# Fitting a nanobody to a Xanthomonas YezG family immunity protein

A binding site that mixes greasy side chains with polar groups poses two chemical problems at once. The binder has to cover the hydrocarbon closely, and it has to supply a partner for each polar group that it takes away from water. The site considered here, on a YezG family immunity protein from Xanthomonas, presented such a mixture across its helices, strands and loops. The binder was a nanobody of 113 residues. Every structure and outcome described below was computed, and none was measured.

The target sequence, possibly a single domain of the protein: MKSDNEIYNEIASILVDAAPADAEKLKINAEMKHGDDHCKSVYYYENKDGHEDWFIPNGKDINEKIMDLLIDLRRYFRLNNLFKDGSPWVAISMVIDINKSKVYSDFFYE

The starting nanobody: QVQLQESGGGLVQAGGSLRLSCAASGNILSLGTVGWYRQAPGKEREFVAAILFLGSTDYADSVKGRFTISRDNAKNTVYLQMNSLKPEDTAVYYCASYRTGYWGQGTQVTVSS

Backbone model:
């Protein structure tokens, strides 16, 4: 089983590789609900001038790859008792700062 | 335009070592995943190793345990340390950025028996 850090790294690498060339920060908002059969992802970038916009990741099956990795991340949380009050999170927000090589995540519960 | 330049190739005897460098003309982190590939005469270009944005690594089965990929962000350079070299490692080695699709010009590695 992949560790949580390995999963964050894979998500970040997929998004950086798929992002607009001038992007310096990326954000993903992913809603999953309680099952492993739903994931709605929206992707945003910010360039050096502070311009922000959404984008469609460049690549094959990016939404599916991200969904699979987020399913693995929730499984990691369950097996390691990391959920708040035992209930799985239903959404995640990740921010990637490309130039600082930093990833930040926030989890959302019902 | 960010350019990639490989160096460090040469002639080495089997069992020897070489370190290849892939120097970027700009910020290496902006290139996303950086990979090493190789192409021997008459063969297709094949994957060797990659280093992901946050530093995780991936290797072809044929080089695991012998080759190590690394990145020095301050020098904007990715390295490939190649140990226990075999004649079948003889090839032109290329580095490439997954984000930009840019390739270096390649560096020749020749391993004599």
């Amino acid at each position: 089983m992949k560790s949580d850090n390995e999963i964050y790294n894979e998500i970040a690498s997929i998004l950086v590789d798929a992002a607009p060339a001038d992007a310096e920060k990326l954000k993903i908002n992913a809603e999953m609900k309680h099952g492993d059969d739903h994931c709605k992802s929206v992707y945003y970038y910010e360039n050096k001038d502070g311009h922000e916009d959404w984008f469609i990741p460049n690549g094959k099956d990016i939404n599916e790859k991200i969904m699979d990795l987020l399913i693995d991340l929730r499984r990691y949380f369950r097996l390691n008792n990391l959920f708040k009050d035992g209930s799985p999170w239903v959404a995640i927000s990740m921010v990637i700062d490309i130039n600082k090589s930093k990833v930040y995540s926030d989890f959302f519960y019902e | 335009q960010v350019q990639l330049q490989e160096s460090g190739g040469g002639l080495v005897q089997a069992g020897g070592s070489l370190r290849l460098s892939c120097a970027a003309s700009g910020n290496i982190l902006s290139l996303g995943t950086v990979g090493w590939y190789r192409q021997a005469p008459g063969k297709e270009r094949e994957f060797v190793a990659a280093i992901l944005f946050l530093g995780s690594t991936d290797y072809a089965d044929s080089v695991k345990g012998r080759f190590t990929i690394s990145r020095d962000n301050a020098k904007n350079t990715v390295y490939l340390q190649m140990n226990s070299l075999k004649p079948e490692d003889t090839a032109v080695y290329y580095c490439a950025s997954y984000r930009t699709g840019y390739w270096g010009q390649g560096t020749q590695v020749t391993v004599s028996s």

Residues are numbered sequentially along each chain, without an antibody numbering scheme. In the starting model, the nanobody's CDR1 loop made hydrogen bonds from Asn27 to the target's Asn99 and from Thr33 to the target's Asp17. In CDR2, Leu52, Phe53 and Leu54 lay against the target, and Ser56 bonded to its Asn9. From CDR3, Arg99 reached the target's backbone between Val16 and Ala23.

Each step changed the baseline, meaning the best design so far, and was judged against it. Replacements always refer to the nanobody.

## Step 1: alanine in place of Leu54

This CDR2 replacement was predicted to stabilize the complex, and it entered the baseline. Leucine had touched the target's Asn9, Ser101 and Val103. Alanine kept only Asn9 of these but added a backbone hydrogen bond to Ser13. Its neighbour Phe53 lost its own bond to Ser13 and gained contact with the target's Ala12, while the nanobody's Arg99 let go of the Ala21 backbone. The smaller side chain may have allowed the loop to settle more comfortably.

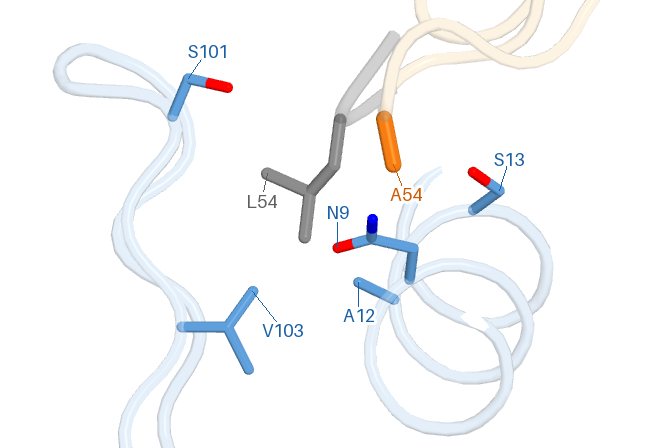
Alanine in place of Leu54 near the target's Asn9, Ser13, Ser101 and Val103, with the old side chain gray, the new one orange and target residues blue. These views use one predicted model apiece and draw its polar contacts as dashes; only those that persist from model to model count as bonds in the text.

## Step 2: threonine in place of Phe53

Threonine at this CDR2 position was predicted to destabilize the complex severely, leaving no reliable binding geometry. The phenyl ring had rested on the target's Ala12, Ser13, Val16, Ile96, Ile98 and Ser101. A short, partly polar side chain probably could not fill this largely hydrophobic patch.

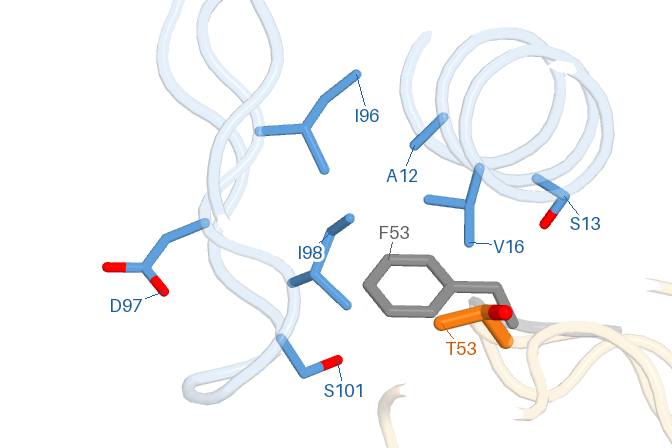
Threonine in place of Phe53, laid onto the earlier pose near the target's Val16, Ile96 and Ile98.

## Step 3: leucine in place of Asn27, valine in place of Ala54, threonine in place of Arg99

With a replacement in each CDR, the prediction was a large destabilization, and the nanobody could not be placed with confidence. Leucine could not reproduce the side-chain hydrogen bond to the target's Asn99, valine added bulk beside its Asn9, and threonine lacked arginine's reach. Any of these could have contributed.

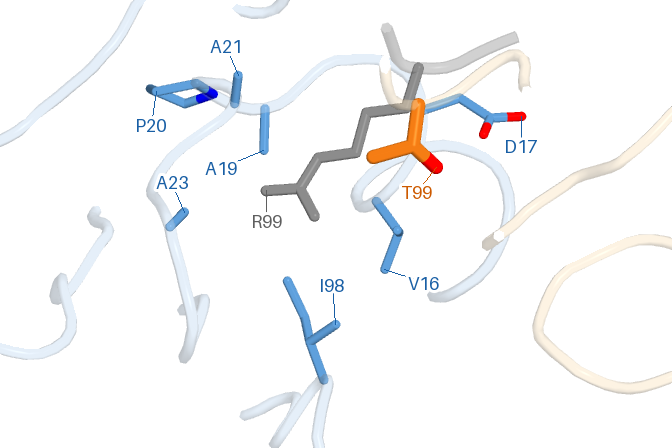
Threonine in place of Arg99, overlaid on the earlier pose near the target's Val16, Pro20, Ala21 and Ala23.

## Step 4: aspartate in place of Gly32

This CDR1 change was predicted to be strongly destabilizing and gave no dependable pose. Glycine had only grazed the target's Val16 and Asp17. Aspartate may have been too large for the space, or repelled by the negative charge of Asp17.

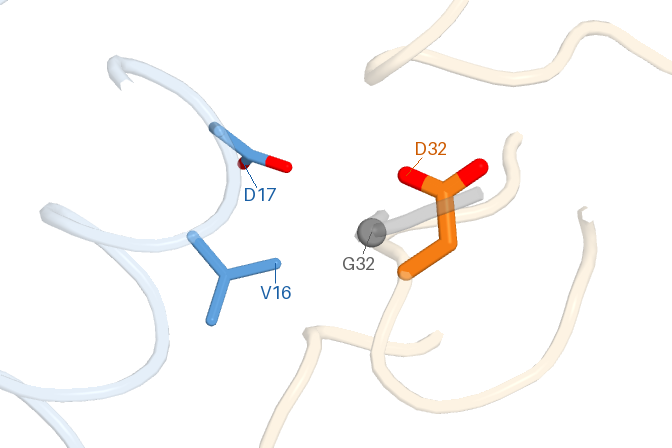
Aspartate in place of Gly32, superimposed on the earlier pose beside the target's Val16 and Asp17.

## Step 5: leucine in place of Phe53

Leucine was predicted to destabilize the complex greatly, and its binding mode was left uncertain. Although hydrophobic, it lacks the broad, flat face that phenylalanine had laid against the target's Val16, Ile96 and Ile98. Greasiness alone was apparently not enough for this patch.

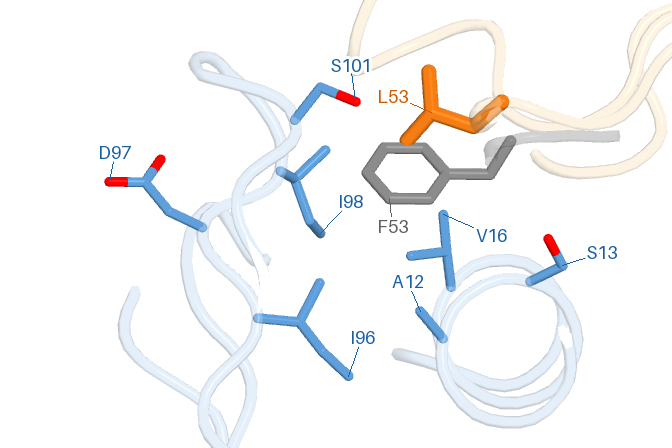
Leucine in place of Phe53, laid onto the earlier pose among the target's Ala12, Val16, Ile96 and Ile98.

## Step 6: tryptophan in place of Phe53

The larger ring was predicted to stabilize the complex, and the baseline now carried Trp53 alongside Ala54. Tryptophan kept all of phenylalanine's partners, extended to the target's Val103 and formed a hydrogen bond to the backbone of its Ile98. An indole offers both a wide nonpolar surface and an NH donor, which plausibly suited a hydrophobic patch edged by exposed backbone.

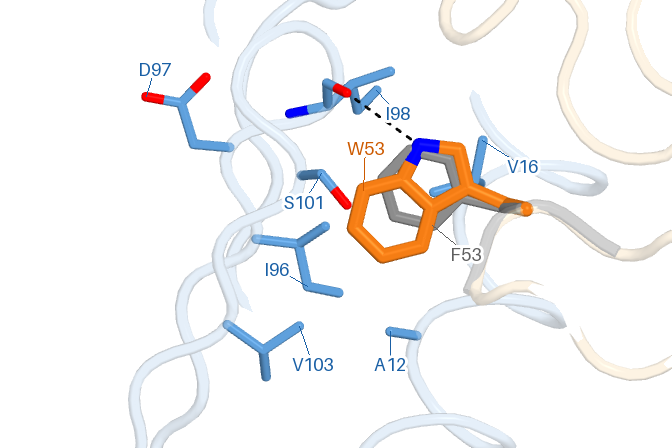
Tryptophan in place of Phe53, with the target's Val16, Ile96, Ile98 and Val103.

## Step 7: tyrosine in place of Arg99

A large predicted destabilization followed this CDR3 replacement, with no trustworthy pose. Arginine had lain along the target's Val16, Asp17 and Ala21 and bonded to the backbone of Val16, Pro20 and Ala23. Backbone carbonyls welcome positively charged donors, and a stiff, neutral ring was probably a poor substitute.

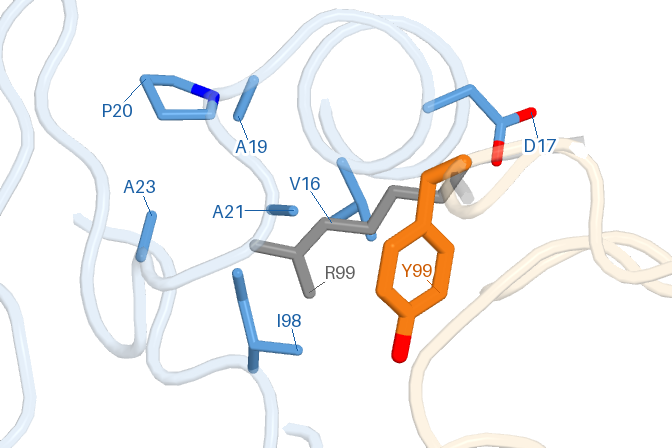
Tyrosine in place of Arg99, overlaid on the earlier pose near the target's Val16, Pro20, Ala21 and Ala23.

## Step 8: isoleucine in place of Leu29, tyrosine in place of Leu52, phenylalanine in place of Tyr98

Together these were predicted to destabilize the complex, so the baseline stood. In CDR1, Ile29 settled against the target's Glu24, Ile98 and Asn99, where leucine had made only glancing contact. In CDR3, Phe98 pressed more closely on the target's Asp17. However, Tyr52 in CDR2 largely lost leucine's contact with Ser13, and Trp53 lost its hydrogen bond. The CDR2 losses may have outweighed the added packing.

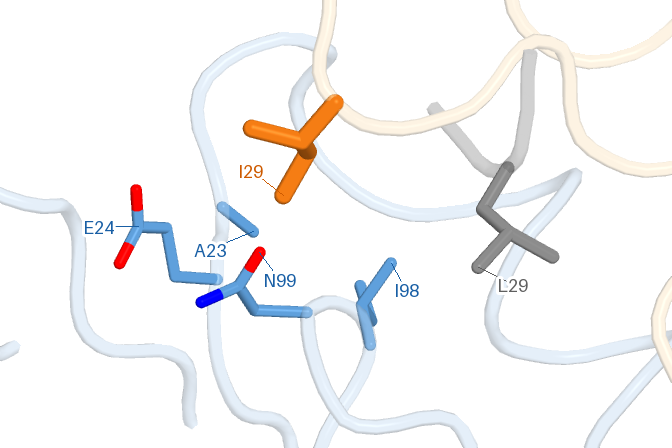
Isoleucine in place of Leu29 near the target's Glu24, Ile98 and Asn99, with the old binder laid onto the new pose.

## Step 9: histidine in place of Gly32, valine in place of Ala54, lysine in place of Arg99

This combination was predicted to destabilize the complex sharply and yielded no convincing pose. Histidine put a ring where glycine had skimmed the target's Val16 and Asp17, and valine enlarged the residue next to its Asn9. Lysine kept the positive charge with fewer hydrogen-bond donors. Crowding was a possible cause, but no single replacement could be blamed.

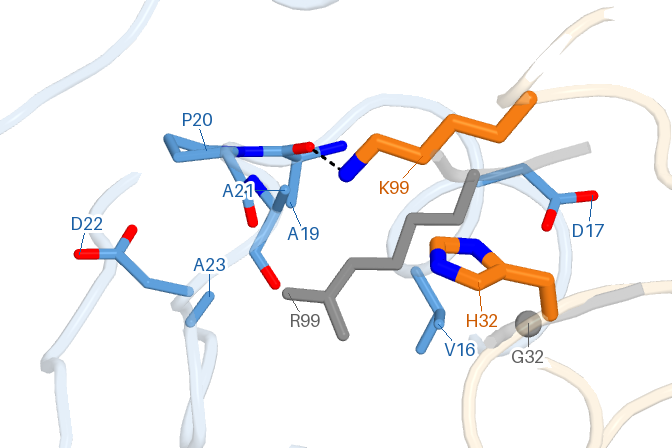
Lysine in place of Arg99 and histidine in place of Gly32, with the target's Val16, Asp17, Ala21 and Ala23.

## Step 10: arginine in place of Ser30

Predicted stability was essentially unchanged by this CDR1 replacement, and it was not kept. Serine had brushed the target's Ile98 and Asn99. Arginine formed a salt bridge with Glu24 and hydrogen bonds to Asn99 and the Ala21 backbone. The cost of desolvating and ordering a long, charged side chain may have cancelled those gains.

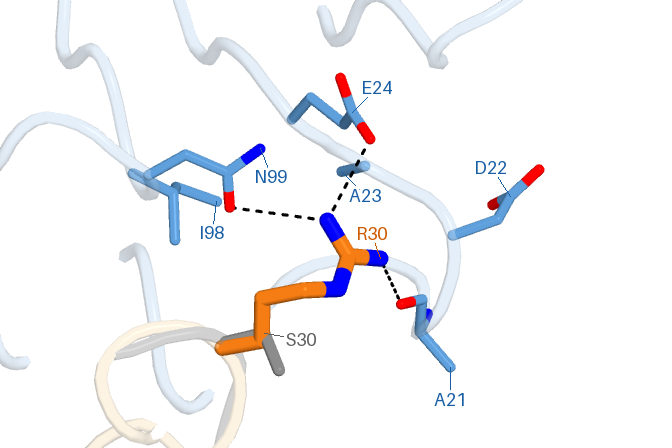
Arginine in place of Ser30, near the target's Ala21, Glu24 and Asn99.

## Step 11: glutamate in place of Arg99

Reversing the charge was predicted to destabilize the complex heavily. The nanobody adopted a different pose, in which Glu99 bonded to the target's Asn29 and Tyr44 and touched its Val42. A carboxylate cannot donate hydrogen bonds to backbone carbonyls and would face a like charge at the target's Asp17, which probably made the original site unfavorable.

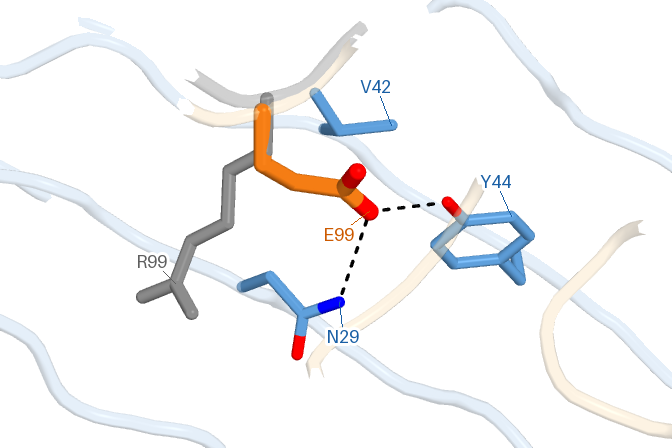
Glutamate in place of Arg99 beside the target's Asn29, Val42 and Tyr44, with the old binder superimposed on the new pose.

## Step 12: leucine in place of Ser30, glutamate in place of Asp58, lysine in place of Arg99

These replacements were predicted to stabilize the complex, and all three joined the baseline. Leu30 packed against the target's Glu24, Ile98 and Asn99, covering surface that serine had hardly reached. Lys99 lay along the target's Val16, Ala21 and Ala23 and bonded to the backbone of the two alanines, giving up arginine's bonds to Val16 and Pro20. The nanobody's Tyr98 also closed onto Asp17. Position 58, in CDR2, had no lasting target contact before or after.

The credit could not be divided among them. Still, lysine was evidently tolerated here, which suggested that the loss in step 9 involved His32 or Val54.

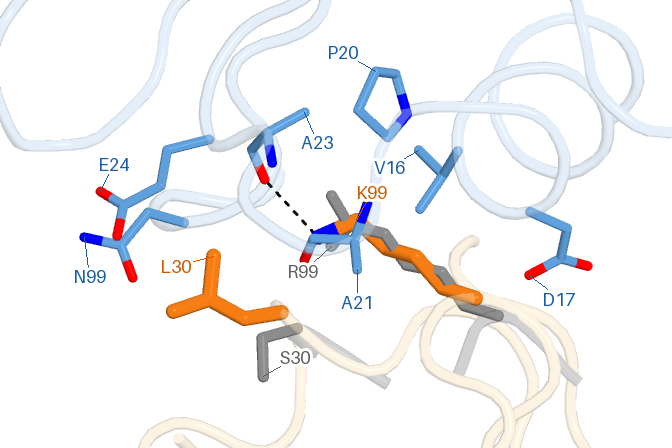
Lysine in place of Arg99 and leucine in place of Ser30, with the target's Val16, Ala21, Ala23, Glu24 and Asn99.

## Step 13: glutamine in place of Asn27, leucine in place of Tyr98, tyrosine in place of Lys99

The predicted result was a far less stable complex with no well-defined pose. Glutamine lengthened the residue that had bonded to the target's Asn99, leucine removed the ring resting on its Asp17, and tyrosine took away the charged donor. Tyrosine at position 99 had been damaging alone in step 7, making it a likely contributor.

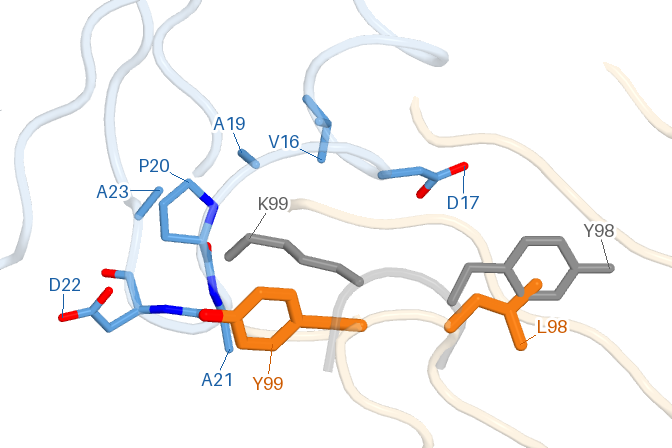
Tyrosine in place of Lys99 and leucine in place of Tyr98, laid onto the earlier pose near the target's Asp17, Ala21 and Ala23.

## Step 14: isoleucine in place of Leu52

Moving a methyl branch in this CDR2 side chain was predicted to destabilize the complex, and leucine stayed. Both isomers touched the target's Ser13, but with isoleucine the nanobody's Tyr98 lost its packing against Asp17. Branching nearer the backbone may have shifted the fit, though the local contacts did not explain the result.

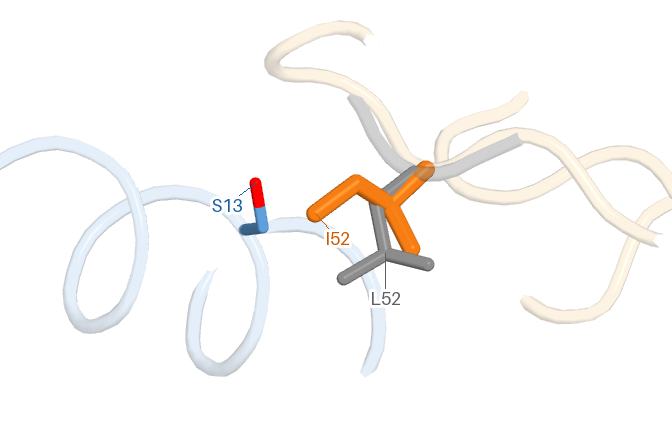
Isoleucine in place of Leu52, next to the target's Ser13.

## Step 15: lysine in place of Leu29, serine in place of Thr33, serine in place of Tyr98

A large destabilization was predicted for this set. Ser33 preserved threonine's hydrogen bonds to the target's Asp17, Ser98 added one there, and Lys99 gained one to the Val16 backbone. Elsewhere in CDR1, however, Lys29 made no steady contact, Asn27 lost its bonds to the target's Asn99, and Leu30 left Glu24. Leu29 may have helped shape that loop despite its light contact with the target.

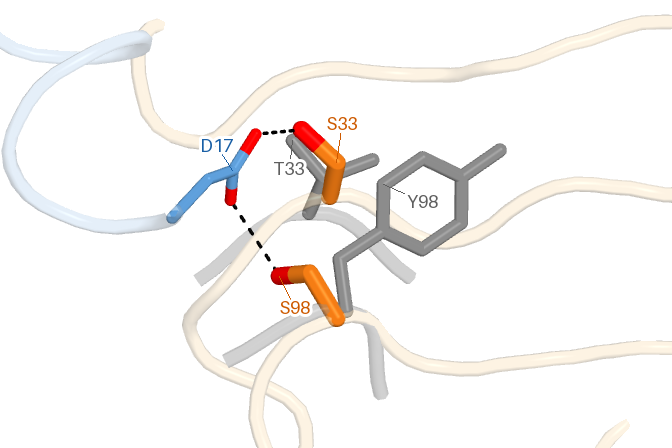
Serine in place of Thr33 and serine in place of Tyr98, beside the target's Asp17.

## Step 16: phenylalanine in place of Lys99

Phenylalanine was predicted to destabilize the complex drastically, and no credible pose emerged. Its side chain could offer packing but none of lysine's hydrogen bonds to the backbone of the target's Ala21 and Ala23. As with tyrosine, a ring seemed ill suited to this loop.

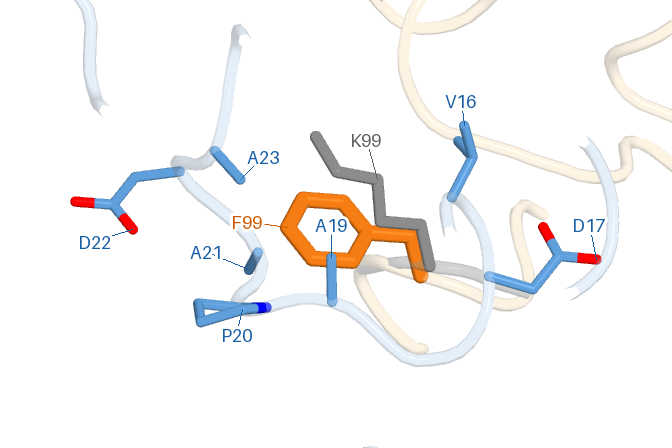
Phenylalanine in place of Lys99, overlaid on the earlier pose near the target's Val16, Ala21 and Ala23.

## Step 17: valine in place of Trp53

Shrinking this residue was predicted to be highly destabilizing, and the placement of the nanobody became unreliable. Valine could neither span the target's patch from Ala12 to Val103 nor replace the indole's bond to Ile98. This agreed with the results for threonine and leucine.

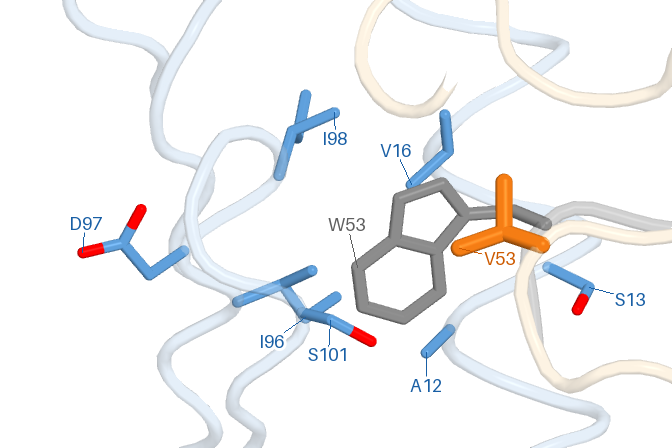
Valine in place of Trp53, superimposed on the earlier pose near the target's Val16, Ile96 and Ile98.

## Step 18: tyrosine in place of Leu29, valine in place of Leu52, tyrosine in place of Trp53

This trio was predicted to destabilize the complex severely, without a believable pose. Tyr29 added bulk near the target's Ile98 and Asn99, Val52 shortened the side chain on its Ser13, and Tyr53 exchanged the indole for a smaller ring with a hydroxyl. Because they came together, the effect of tyrosine alone at position 53 remained unknown.

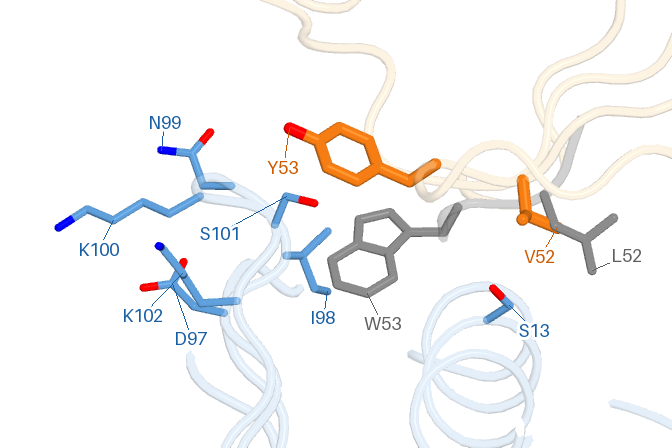
Tyrosine in place of Trp53 and valine in place of Leu52, laid onto the earlier pose near the target's Ser13, Ile98 and Ser101.

## The resulting design

The best design was the baseline established in step 12, with Leu30, Trp53, Ala54, Glu58 and Lys99. Its complex was predicted to be far more stable than the starting one, and its interface was modelled with confidence.

The final sequence: QVQLQESGGGLVQAGGSLRLSCAASGNILLLGTVGWYRQAPGKEREFVAAILWAGSTEYADSVKGRFTISRDNAKNTVYLQMNSLKPEDTAVYYCASYKTGYWGQGTQVTVSS

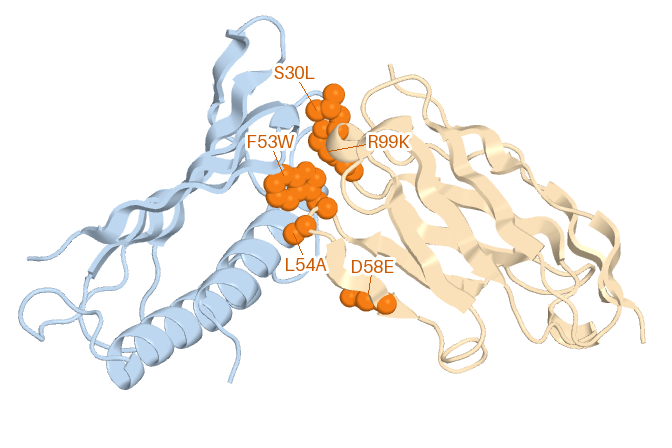
The whole final complex, with the target pale blue, the nanobody pale orange and the side chains that differ from the start as orange spheres.

## What this target wants from a binder

The predictions favored a large aromatic side chain at nanobody position 53, covering the target's patch around Val16, Ile96 and Ile98. Tryptophan did best and also bonded to the backbone, whereas threonine, leucine and valine fared very badly. On either side, leucine was preferred to isoleucine at 52, and alanine to leucine at 54.

At position 99, the models favored a long, positively charged donor, lysine or arginine, directed at the backbone of the target's loop around Ala21 and Ala23. Aromatic rings and glutamate were strongly disfavored there.

Supporting contacts came from the nanobody's Asn27 bonding to the target's Asn99, from Thr33 and Tyr98 meeting Asp17, and from Leu30 covering Glu24 and Ile98, although none was shown in isolation to be necessary. The predictions also favored keeping glycine at 32 over introducing an acid beside the target's Asp17. Extra polar contacts did not guarantee a better outcome, and the designs that scored well in these models all kept both the ring at 53 and the positive charge at 99.